# Side-chain swaps in a minibinder against a KNR4-like protein

A phenylalanine, set directly after a proline in a surface loop, marks the site examined here. It belongs to the target, a KNR4-like cell wall assembly/cell proliferation coordinating protein from Bacillaceae. All structures and changes in binding were computed, and none was measured.

Target sequence: MEGNTKLEWRFVKNPATEKSLNNLENEFDILLPSTYRILMKLYNGGRPKPNKYYIQQEERVVKSFLNVYPVKGGVKDVVSWLELPQKVIPFANDPFGNYLCFDYRNISYMEPTIVLWEHEKNRLVIVEQSFEAFLRMLKKGVNN

Starting minibinder (63 residues): NPYEGDDDEEKEFVANELIDDAEMLIGFIKEYSEKGELKKNKRKLQYVARELVRGVKALIEVL

A model of the two together, with the target as the first chain:
């Protein structure tokens, strides 16, 4: 049954609000996934556990979801220096300077795909078809 | 100044986050060493180590 394990979050920052999330949406002219909005109202900037996911059977690690407020290391800050394509919005980092992003470039609705920006290779790699599918992959890992 | 009560939560948060970053680095070093892959992963280890240094600087600023 999906959802029978849960993510635990550490080092959580100030909760997001409807206003802070709307400001982010307005800045980038996108609509954030509903589940992401819920999580950031609870766990903004936090480090999830389990934190492992896979790209073609290669294990990857999530470090932190990015702070939604305009602070150093937050979403807006990362966009300001990362030089991503338009409509590619970072939401989490890993320990090695890579970024998980919502990819809005090829959608007819507001359901972005999930991609990884790989720092050393300067490329985007497809991770999952939706944020909910990505979360399901994280939740299946070992908890604790 | 004999009292630092309202600063202690910030110091503890920064310290615990730094510990987590250090454990991350130690874990990667152990993994790559066990696999004989330290040289192959030099840049990754350097990146994690530099991030840990930033954490040390953040701790210094709140102490």
């Amino acid at each position: 049954m999906e959802g029978n394990t849960k993510l635990e979050w550490r080092f959580v920052k100030n909760p997001a609000t409807e206003k802070s999330l709307n400001n982010l949406e307005n800045e980038f002219d996108i609509l954030l996934p509903s589940t992401y909005r819920i999580l950031m109202k609870l766990y903004n900037g936090g480090r999830p556990k389990p934190n492992k996911y896979y790209i073609q059977q290669e294990e990857r690690v999530v470090k932190s979801f990015l702070n939604v407020y305009p602070v150093k290391g937050g979403v807006k800050d990362v966009v300001s220096w990362l030089e991503l394509p338009q409509k590619v919005i970072p939401f989490a980092n890993d320990p090695f300077g890579n970024y998980l992003c919502f990819d809005y470039r090829n959608i007819s609705y507001m359901e972005p795909t999930i991609v990884l920006w790989e720092h050393e290779k300067n490329r985007l790699v497809i991770v999952e078809q939706s944020f909910e599918a990505f979360l399901r992959m994280l939740k299946k890992g070992v908890n604790n | 100044n004999p009292y630092e009560g309202d600063d202690d939560e910030e110091k503890e948060f920064v310290a615990n986050e730094l510990i987590d970053d250090a454990e991350m680095l130690i874990g990667f070093i152990k993994e790559y060493s066990e696999k004989g892959e330290l040289k192959k992963n030099k840049r990754k280890l350097q990146y994690v180590a530099r991030e840990l240094v930033r954490g040390v600087k953040a701790l210094i600023e709140v102490l």

The binder's first helix ran past target Phe11 and the basic residues Arg10, Lys13, Arg47 and Lys63, reaching the loop of Pro95, Phe96 and Gly97. Its second helix lay against that loop and target Glu120. Each mutant was made from the best design so far, termed the template.

## D20H and M24E

In the first helix, binder Asp20 formed salt bridges with target Arg10 and Arg47 and touched Phe11, while binder Met24 rested against target Lys63 and Pro95. Set against the template, the mutant was predicted to be a far weaker binder. It could not be placed reliably, so its contacts were unknown. A carboxylate may have been a poor substitute for methionine against the nonpolar proline ring.

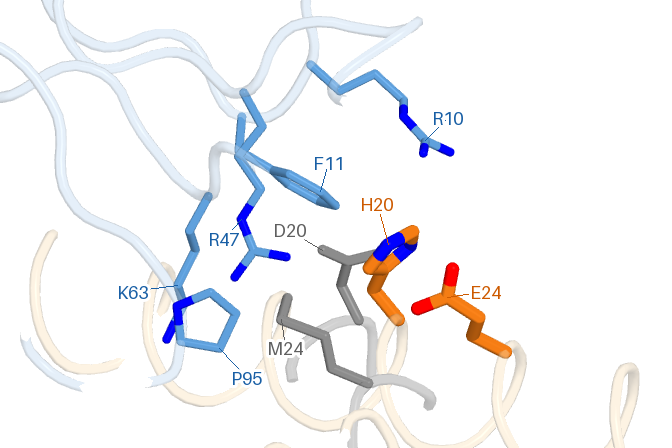
D20H and M24E (old side chains gray, new ones orange) with target Arg10, Phe11, Arg47, Lys63 and Pro95 (blue). Dashes in these pictures mark polar contacts in a single prediction; the text counts only contacts that most of the models share.

## F13Y, Y47M and V48M

Binder Phe13 lay against target Phe11 and Lys13. In the second helix, Tyr47 covered target Pro95, Phe96 and Gly97, and its neighbour Val48 met the same proline and phenylalanine. What these swaps did to predicted binding was reduce it sharply. Binder Tyr13 added hydrogen bonds to target Lys13 and the Phe11 backbone, but Met47 reached only target Phe96, and binder Phe28 lost target Pro95. Met48 kept the valine's contacts. Thinner coverage of the loop probably outweighed the new bonds.

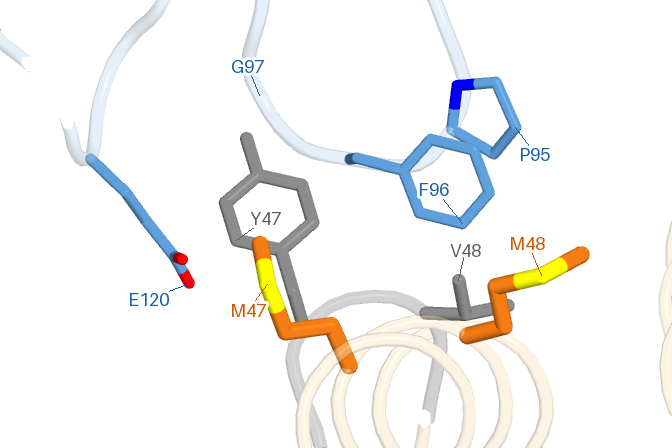
Y47M and V48M with target Pro95, Phe96, Gly97 and Glu120.

## D20P and Y47F

Binder Asp20 bridged target Arg10 and Arg47, and binder Tyr47 covered the target's Phe96 loop. Per the model, binding moved downward. Phe47 kept the loop contacts, whereas Pro20 touched target Phe11 and Arg47 without salt bridges. Binder Phe13 lost its contacts, and binder Glu17 left target Phe11. Proline, which lacks a backbone amide hydrogen, may have distorted the first helix.

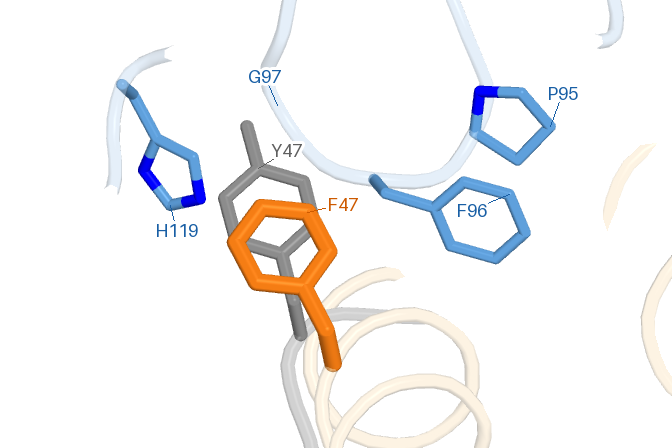
Y47F with target Pro95, Phe96, Gly97 and His119.

## F28V and Y47R

Binder Phe28 and Tyr47 met target Pro95 and Phe96 from different helices. With both swaps installed, the design was expected to be a far inferior binder. Val28 retained only target Phe96, and the new arginine left the loop to pair with target Glu120. That salt bridge apparently could not replace the lost aromatic surface.

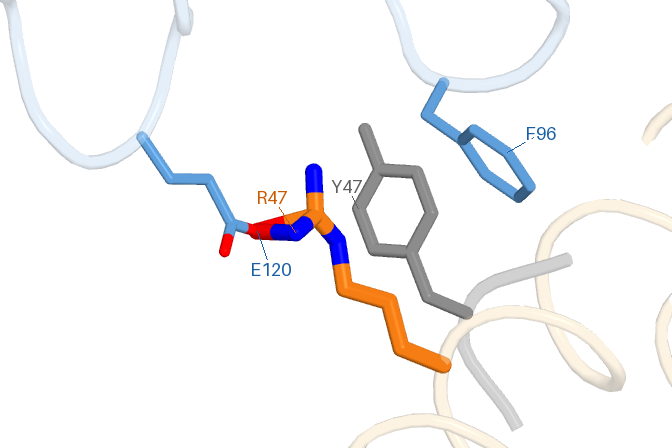
Y47R with target Phe96 and Glu120, the old binder laid onto the new pose.

## E17L and F28E

Binder Glu17 paired with target Lys13 and Arg47 and touched Phe11, while binder Phe28 leaned on target Pro95 and Phe96. In predicted binding, the advantage went to the template by a wide margin. No dependable bound arrangement emerged. Removing a charge from basic partners and adding one beside nonpolar rings could each have been costly.

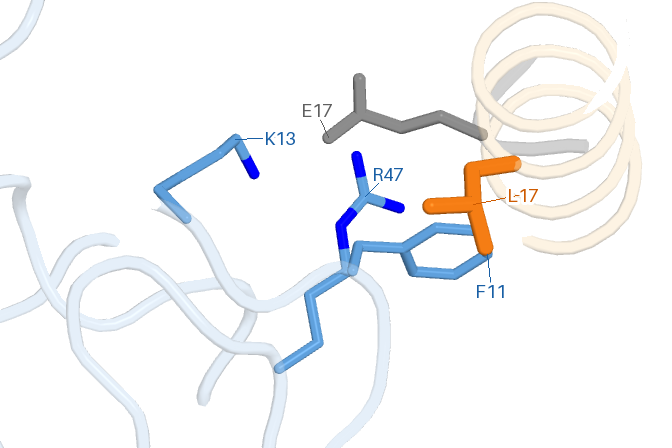
E17L with target Phe11, Lys13 and Arg47, the mutant laid onto the template's pose.

## E9A, F28H and V48S

Binder Glu9, in the first helix, had no lasting target contact, while Phe28 and Val48 both touched target Pro95 and Phe96. Set against the template, this mutant was predicted to be a stronger binder, and all three swaps were carried forward. Ala9 stayed off the interface, His28 touched only target Phe96, and Ser48 kept the valine's contacts. Binder Tyr47 now also reached target His119. Smaller neighbours may have let the tyrosine settle differently, although no single swap could be credited.

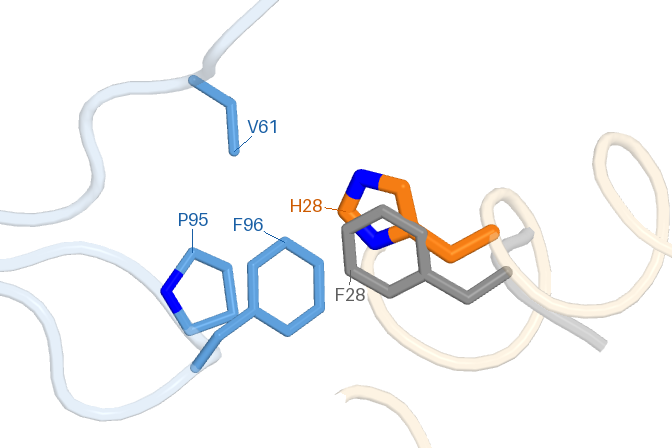
F28H with target Val61, Pro95 and Phe96.

## G27S and H28F

In the new template, Gly27 made no steady contact and His28 touched target Phe96. What the swaps did to modelled binding was essentially nothing, and the template was retained. Ser27 remained uninvolved, and the restored Phe28 touched target Val61 and Phe96. Position 28 seemed to accept either ring, suggesting that histidine alone did not explain the preceding gain.

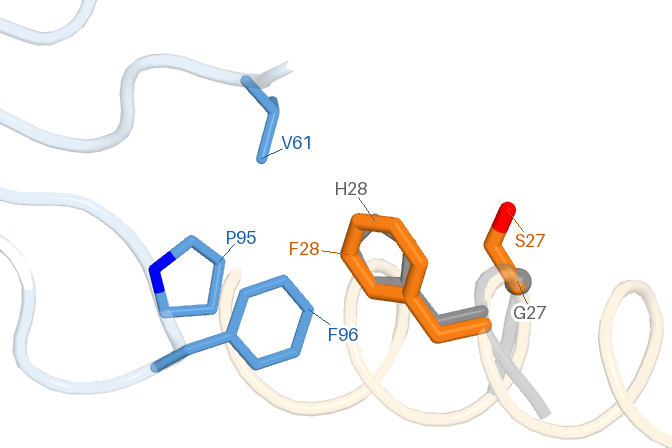
H28F and G27S with target Val61, Pro95 and Phe96.

## F13M and S48E

Binder Phe13 rested on target Phe11 and Lys13, and binder Ser48 on target Pro95 and Phe96. Per the model, binding moved steeply downward, and the mutant's position on the target was uncertain. A longer, charged side chain plausibly fitted poorly against the loop, and loss of the ring at position 13 may have added to the cost.

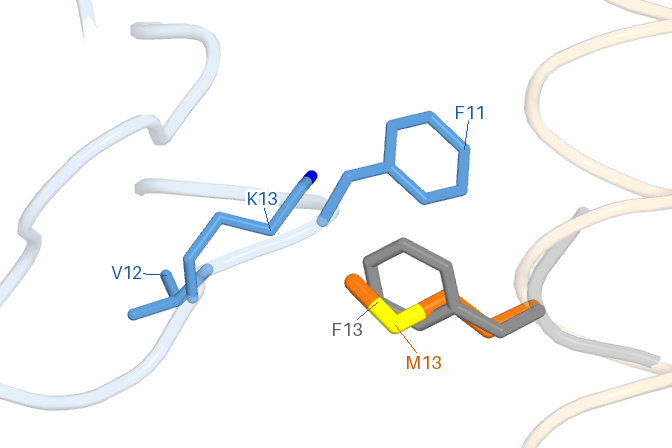
F13M with target Phe11, Val12 and Lys13.

## N1R, D20Q and Y47D

The binder's terminal Asn1 grazed target Asn14, its Asp20 bridged target Arg10 and Arg47, and its Tyr47 spanned the target's Phe96 loop and His119. With these swaps installed, the design was predicted to be a much poorer binder. No trustworthy complex was obtained. Aspartate probably could not cover the surface that tyrosine had, though the other swaps may have contributed.

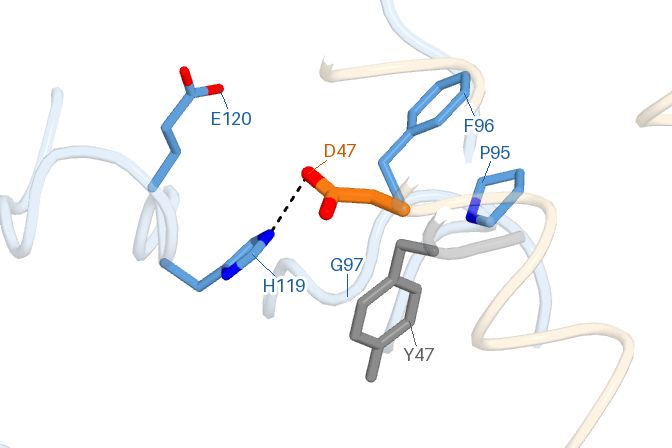
Y47D with target Pro95, Phe96, Gly97, His119 and Glu120.

## E17Y, D20S and Y47W

Binder Glu17 and Asp20 both paired with target Arg47, while binder Tyr47 lay across the target's Phe96 loop. The computed comparison of binding strongly favored the template. The mutant found no well-defined placement. Two acids had been withdrawn from a basic patch, a likely penalty, so the fit of tryptophan could not be judged separately.

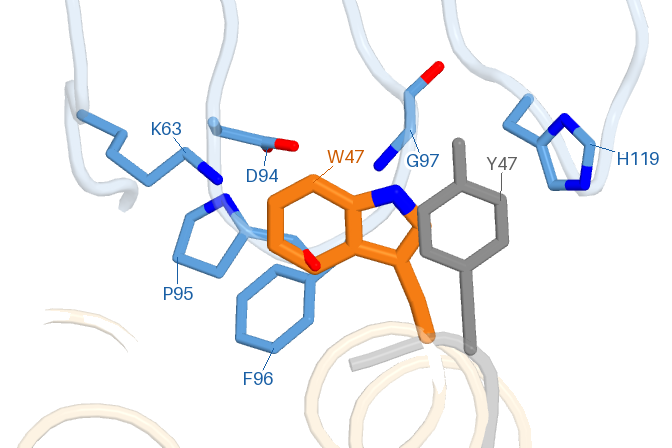
Y47W with target Lys63, Asp94, Pro95, Phe96, Gly97 and His119, the mutant laid onto the template's pose.

## F13Y, E31A and Y47R

Binder Phe13 touched target Phe11 and Lys13, first-helix Glu31 sat near the like charge of target Glu59, and binder Tyr47 covered the target loop. Relative to the template, the mutant was modelled as a far weaker binder. Tyr13 again hydrogen-bonded to target Lys13 and the Phe11 backbone, and Ala31 made no stable contact. The new arginine bonded to the target's Phe96 backbone, touched His119 and paired with Glu120, but missed Pro95 and Gly97. Polar contacts seemed a poor exchange for the tyrosine's flat face.

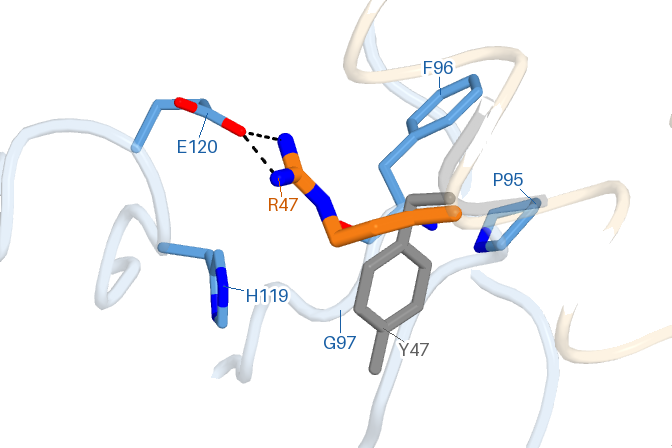
Y47R with target Pro95, Phe96, Gly97, His119 and Glu120.

## F13R and E17Q

Binder Phe13 and Glu17 both touched target Phe11, and the glutamate paired with target Lys13 and Arg47. The predicted effect of the swaps was to reduce binding. Arg13 only brushed target Phe11, while Gln17 kept that contact but formed no salt bridges. Because glutamine is close to glutamate in shape, the lost charge probably mattered, as may the addition of a cation near target Lys13.

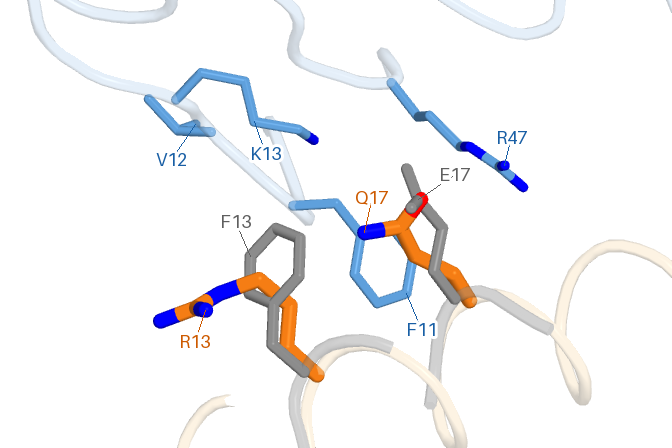
E17Q and F13R with target Phe11, Val12, Lys13 and Arg47.

## F13Y, D21E and S48L

On the binder, Phe13 met target Phe11 and Lys13, first-helix Asp21 paired with target Arg47, and Ser48 adjoined target Pro95 and Phe96. Per the model, binding fell steeply. The bound geometry was too uncertain to supply an explanation. All three side chains had grown, and crowding at position 48 or a displaced carboxylate at position 21 was a possible cause.

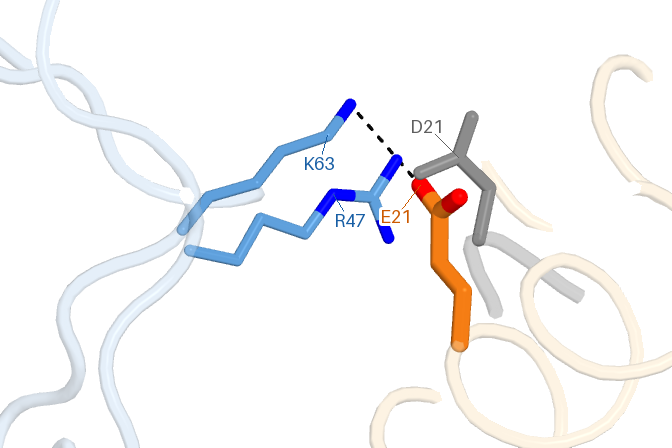
D21E with target Arg47 and Lys63.

## E17W, D20V and D21W

Binder Glu17, Asp20 and Asp21 all formed salt bridges with target Arg47. With the three swaps in place, the design was expected to prove a far inferior binder. It had no credible bound position. Replacing the whole acidic cluster with hydrophobic groups presumably left the target's basic patch without charge partners.

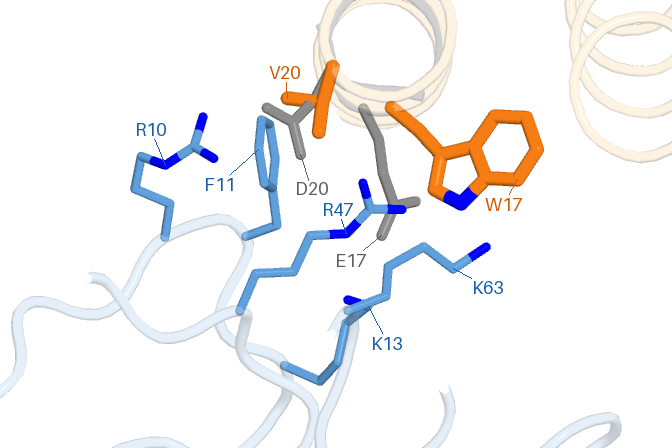
D20V and E17W with target Arg10, Phe11, Lys13, Arg47 and Lys63, the mutant laid onto the template's pose.

## E17W and E31R

Binder Glu17 bridged target Lys13 and Arg47, and binder Glu31 lay near target Glu59. In predicted binding, the template held a large advantage. Trp17 rested on target Phe11 and Arg47 without salt bridges. Arg31 paired with target Glu59 but approached the positive target Lys52, and binder Tyr47 lost target His119. The new ion pair apparently did not compensate for those lost at position 17.

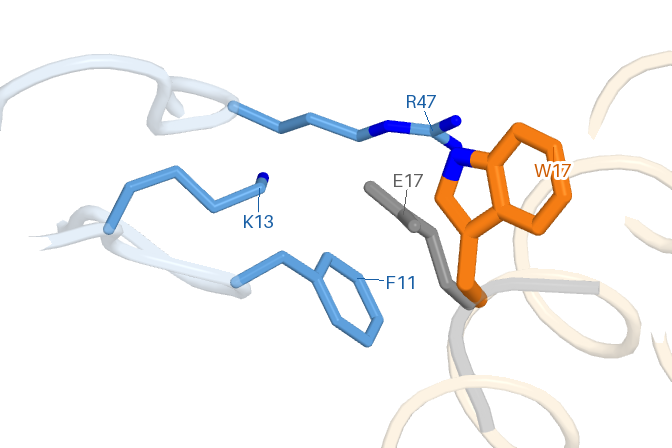
E17W with target Phe11, Lys13 and Arg47.

## E31K and Y47R

Binder Glu31 faced target Glu59, and binder Tyr47 covered the target's Phe96 loop and His119. Set against the template, the mutant was predicted to be a weaker binder. Lys31 paired with target Glu59, and the new arginine bonded to the target's Phe96 backbone, His119 and Glu120. Binder His28 gained target Val61, and binder Ser48 hydrogen-bonded to the target's Pro95 backbone. These additions did not account for the decline, which more likely reflected loss of the tyrosine ring over target Pro95 and Gly97.

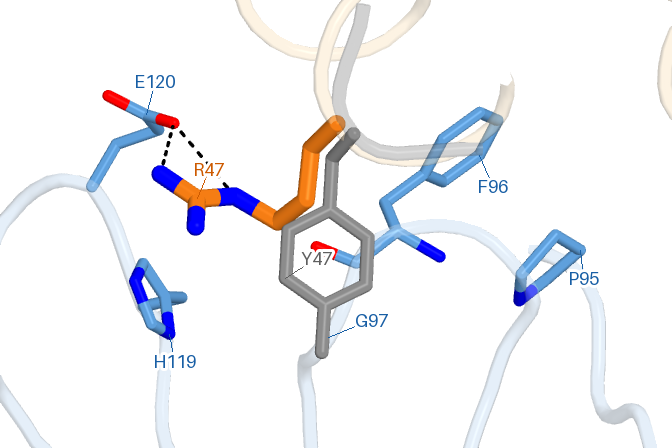
Y47R with target Pro95, Phe96, Gly97, His119 and Glu120.

## N1Q, D21L and E31K

On the binder, Asn1 lightly touched target Asn14, Asp21 paired with target Arg47, and Glu31 neighboured target Glu59. What the swaps did to computed binding was lower it greatly. Contacts could not be assigned with confidence. Loss of the Asp21 salt bridge was a plausible cause, although that swap was not tested alone.

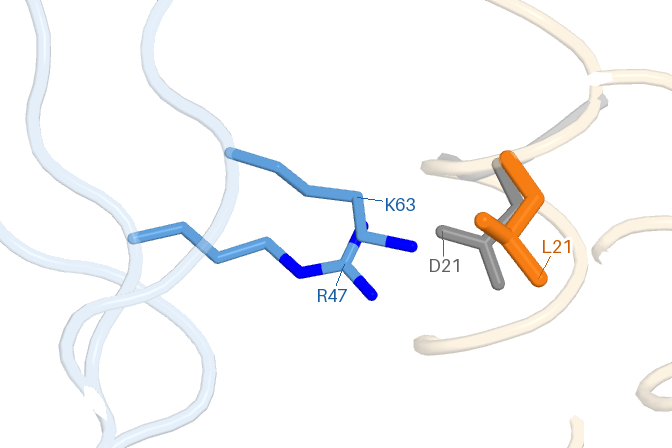
D21L with target Arg47 and Lys63, the mutant laid onto the template's pose.

## D20H and K30E

Binder Asp20 bridged target Arg10 and Arg47 and touched Phe11, whereas binder Lys30, in the same helix, had no persistent contact. Per the model, binding moved upward, and this mutant became the template. His20 lay against target Phe11 and hydrogen-bonded to target Arg47. Glu30 stayed off the interface, and binder Asn16 lost target Phe11.

The contacts did not clearly explain the gain. Histidine may have suited a spot between an aromatic ring and an arginine, or K30E may have helped through overall charge. The result also suggested that M24E had been the liability when D20H was first tried, although the templates differed.

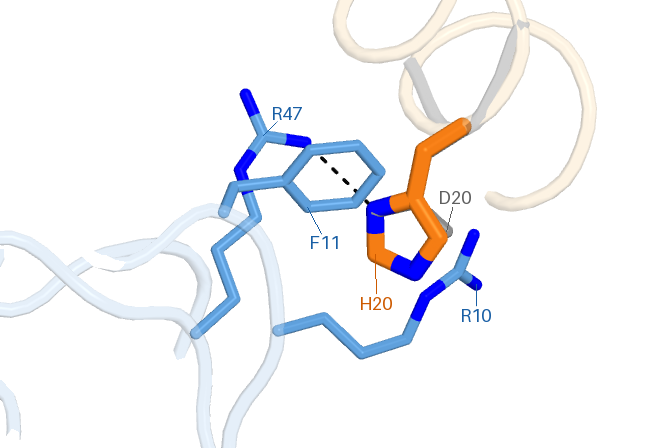
D20H with target Arg10, Phe11 and Arg47.

## N1Q, H20F and K44L

In this template, Asn1 made a backbone hydrogen bond with target Asn14, His20 engaged target Phe11 and Arg47, and second-helix Lys44 lay along target Phe96. With these swaps installed, the design was predicted to be a far inferior binder, and its placement was unresolved. Phenylalanine could not have reproduced the histidine's hydrogen bond, but the other swaps may also have been responsible.

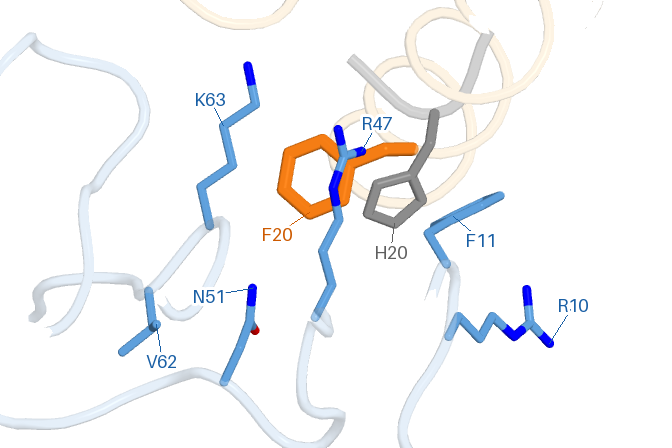
H20F with target Arg10, Phe11, Arg47, Asn51, Val62 and Lys63.

## The design carrying E9A, D20H, F28H, K30E and V48S

The best design combined these five swaps. Its interface was modelled with confidence, and it was predicted to bind better than the starting minibinder.

Final sequence: NPYEGDDDAEKEFVANELIHDAEMLIGHIEEYSEKGELKKNKRKLQYSARELVRGVKALIEVL

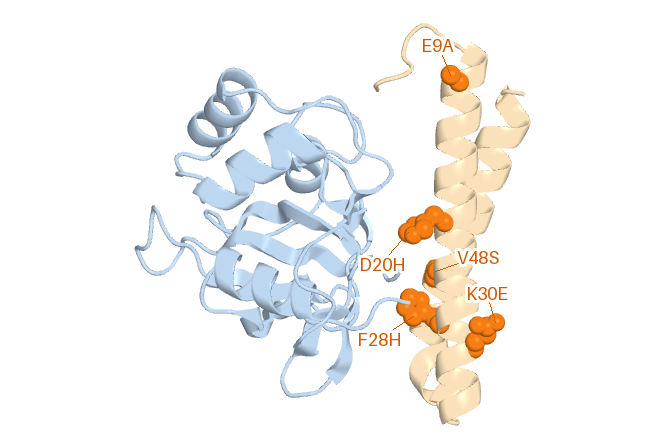
The final complex, with the target pale blue, the binder pale orange and the side chains that differ from the start as orange spheres.

## What the predictions favored at this site

At the target's basic patch, the predictions favored binder Glu17 and Asp21 as partners for target Arg47, with Glu17 also reaching target Lys13. Binder Phe13 supplied a ring against target Phe11. Binder position 20 was best served by a polar group able to bond to target Arg47, either aspartate or, in the best design, histidine.

Around target Pro95 and Phe96, they favored broad, largely nonpolar coverage from the binder: Tyr47 across the loop, Met24 against the proline, histidine or phenylalanine at position 28, Lys44 alongside and a small residue such as serine at position 48.

Mutants were predicted to bind less well when they replaced binder Glu17, Asp21 or Tyr47, put proline at position 20, enlarged position 48 or set an acid against the target's Phe96 loop. Added salt bridges to target Glu59 or Glu120 did not rescue the mutants that made them. Because every mutant combined swaps, these preferences for individual positions remained inferences.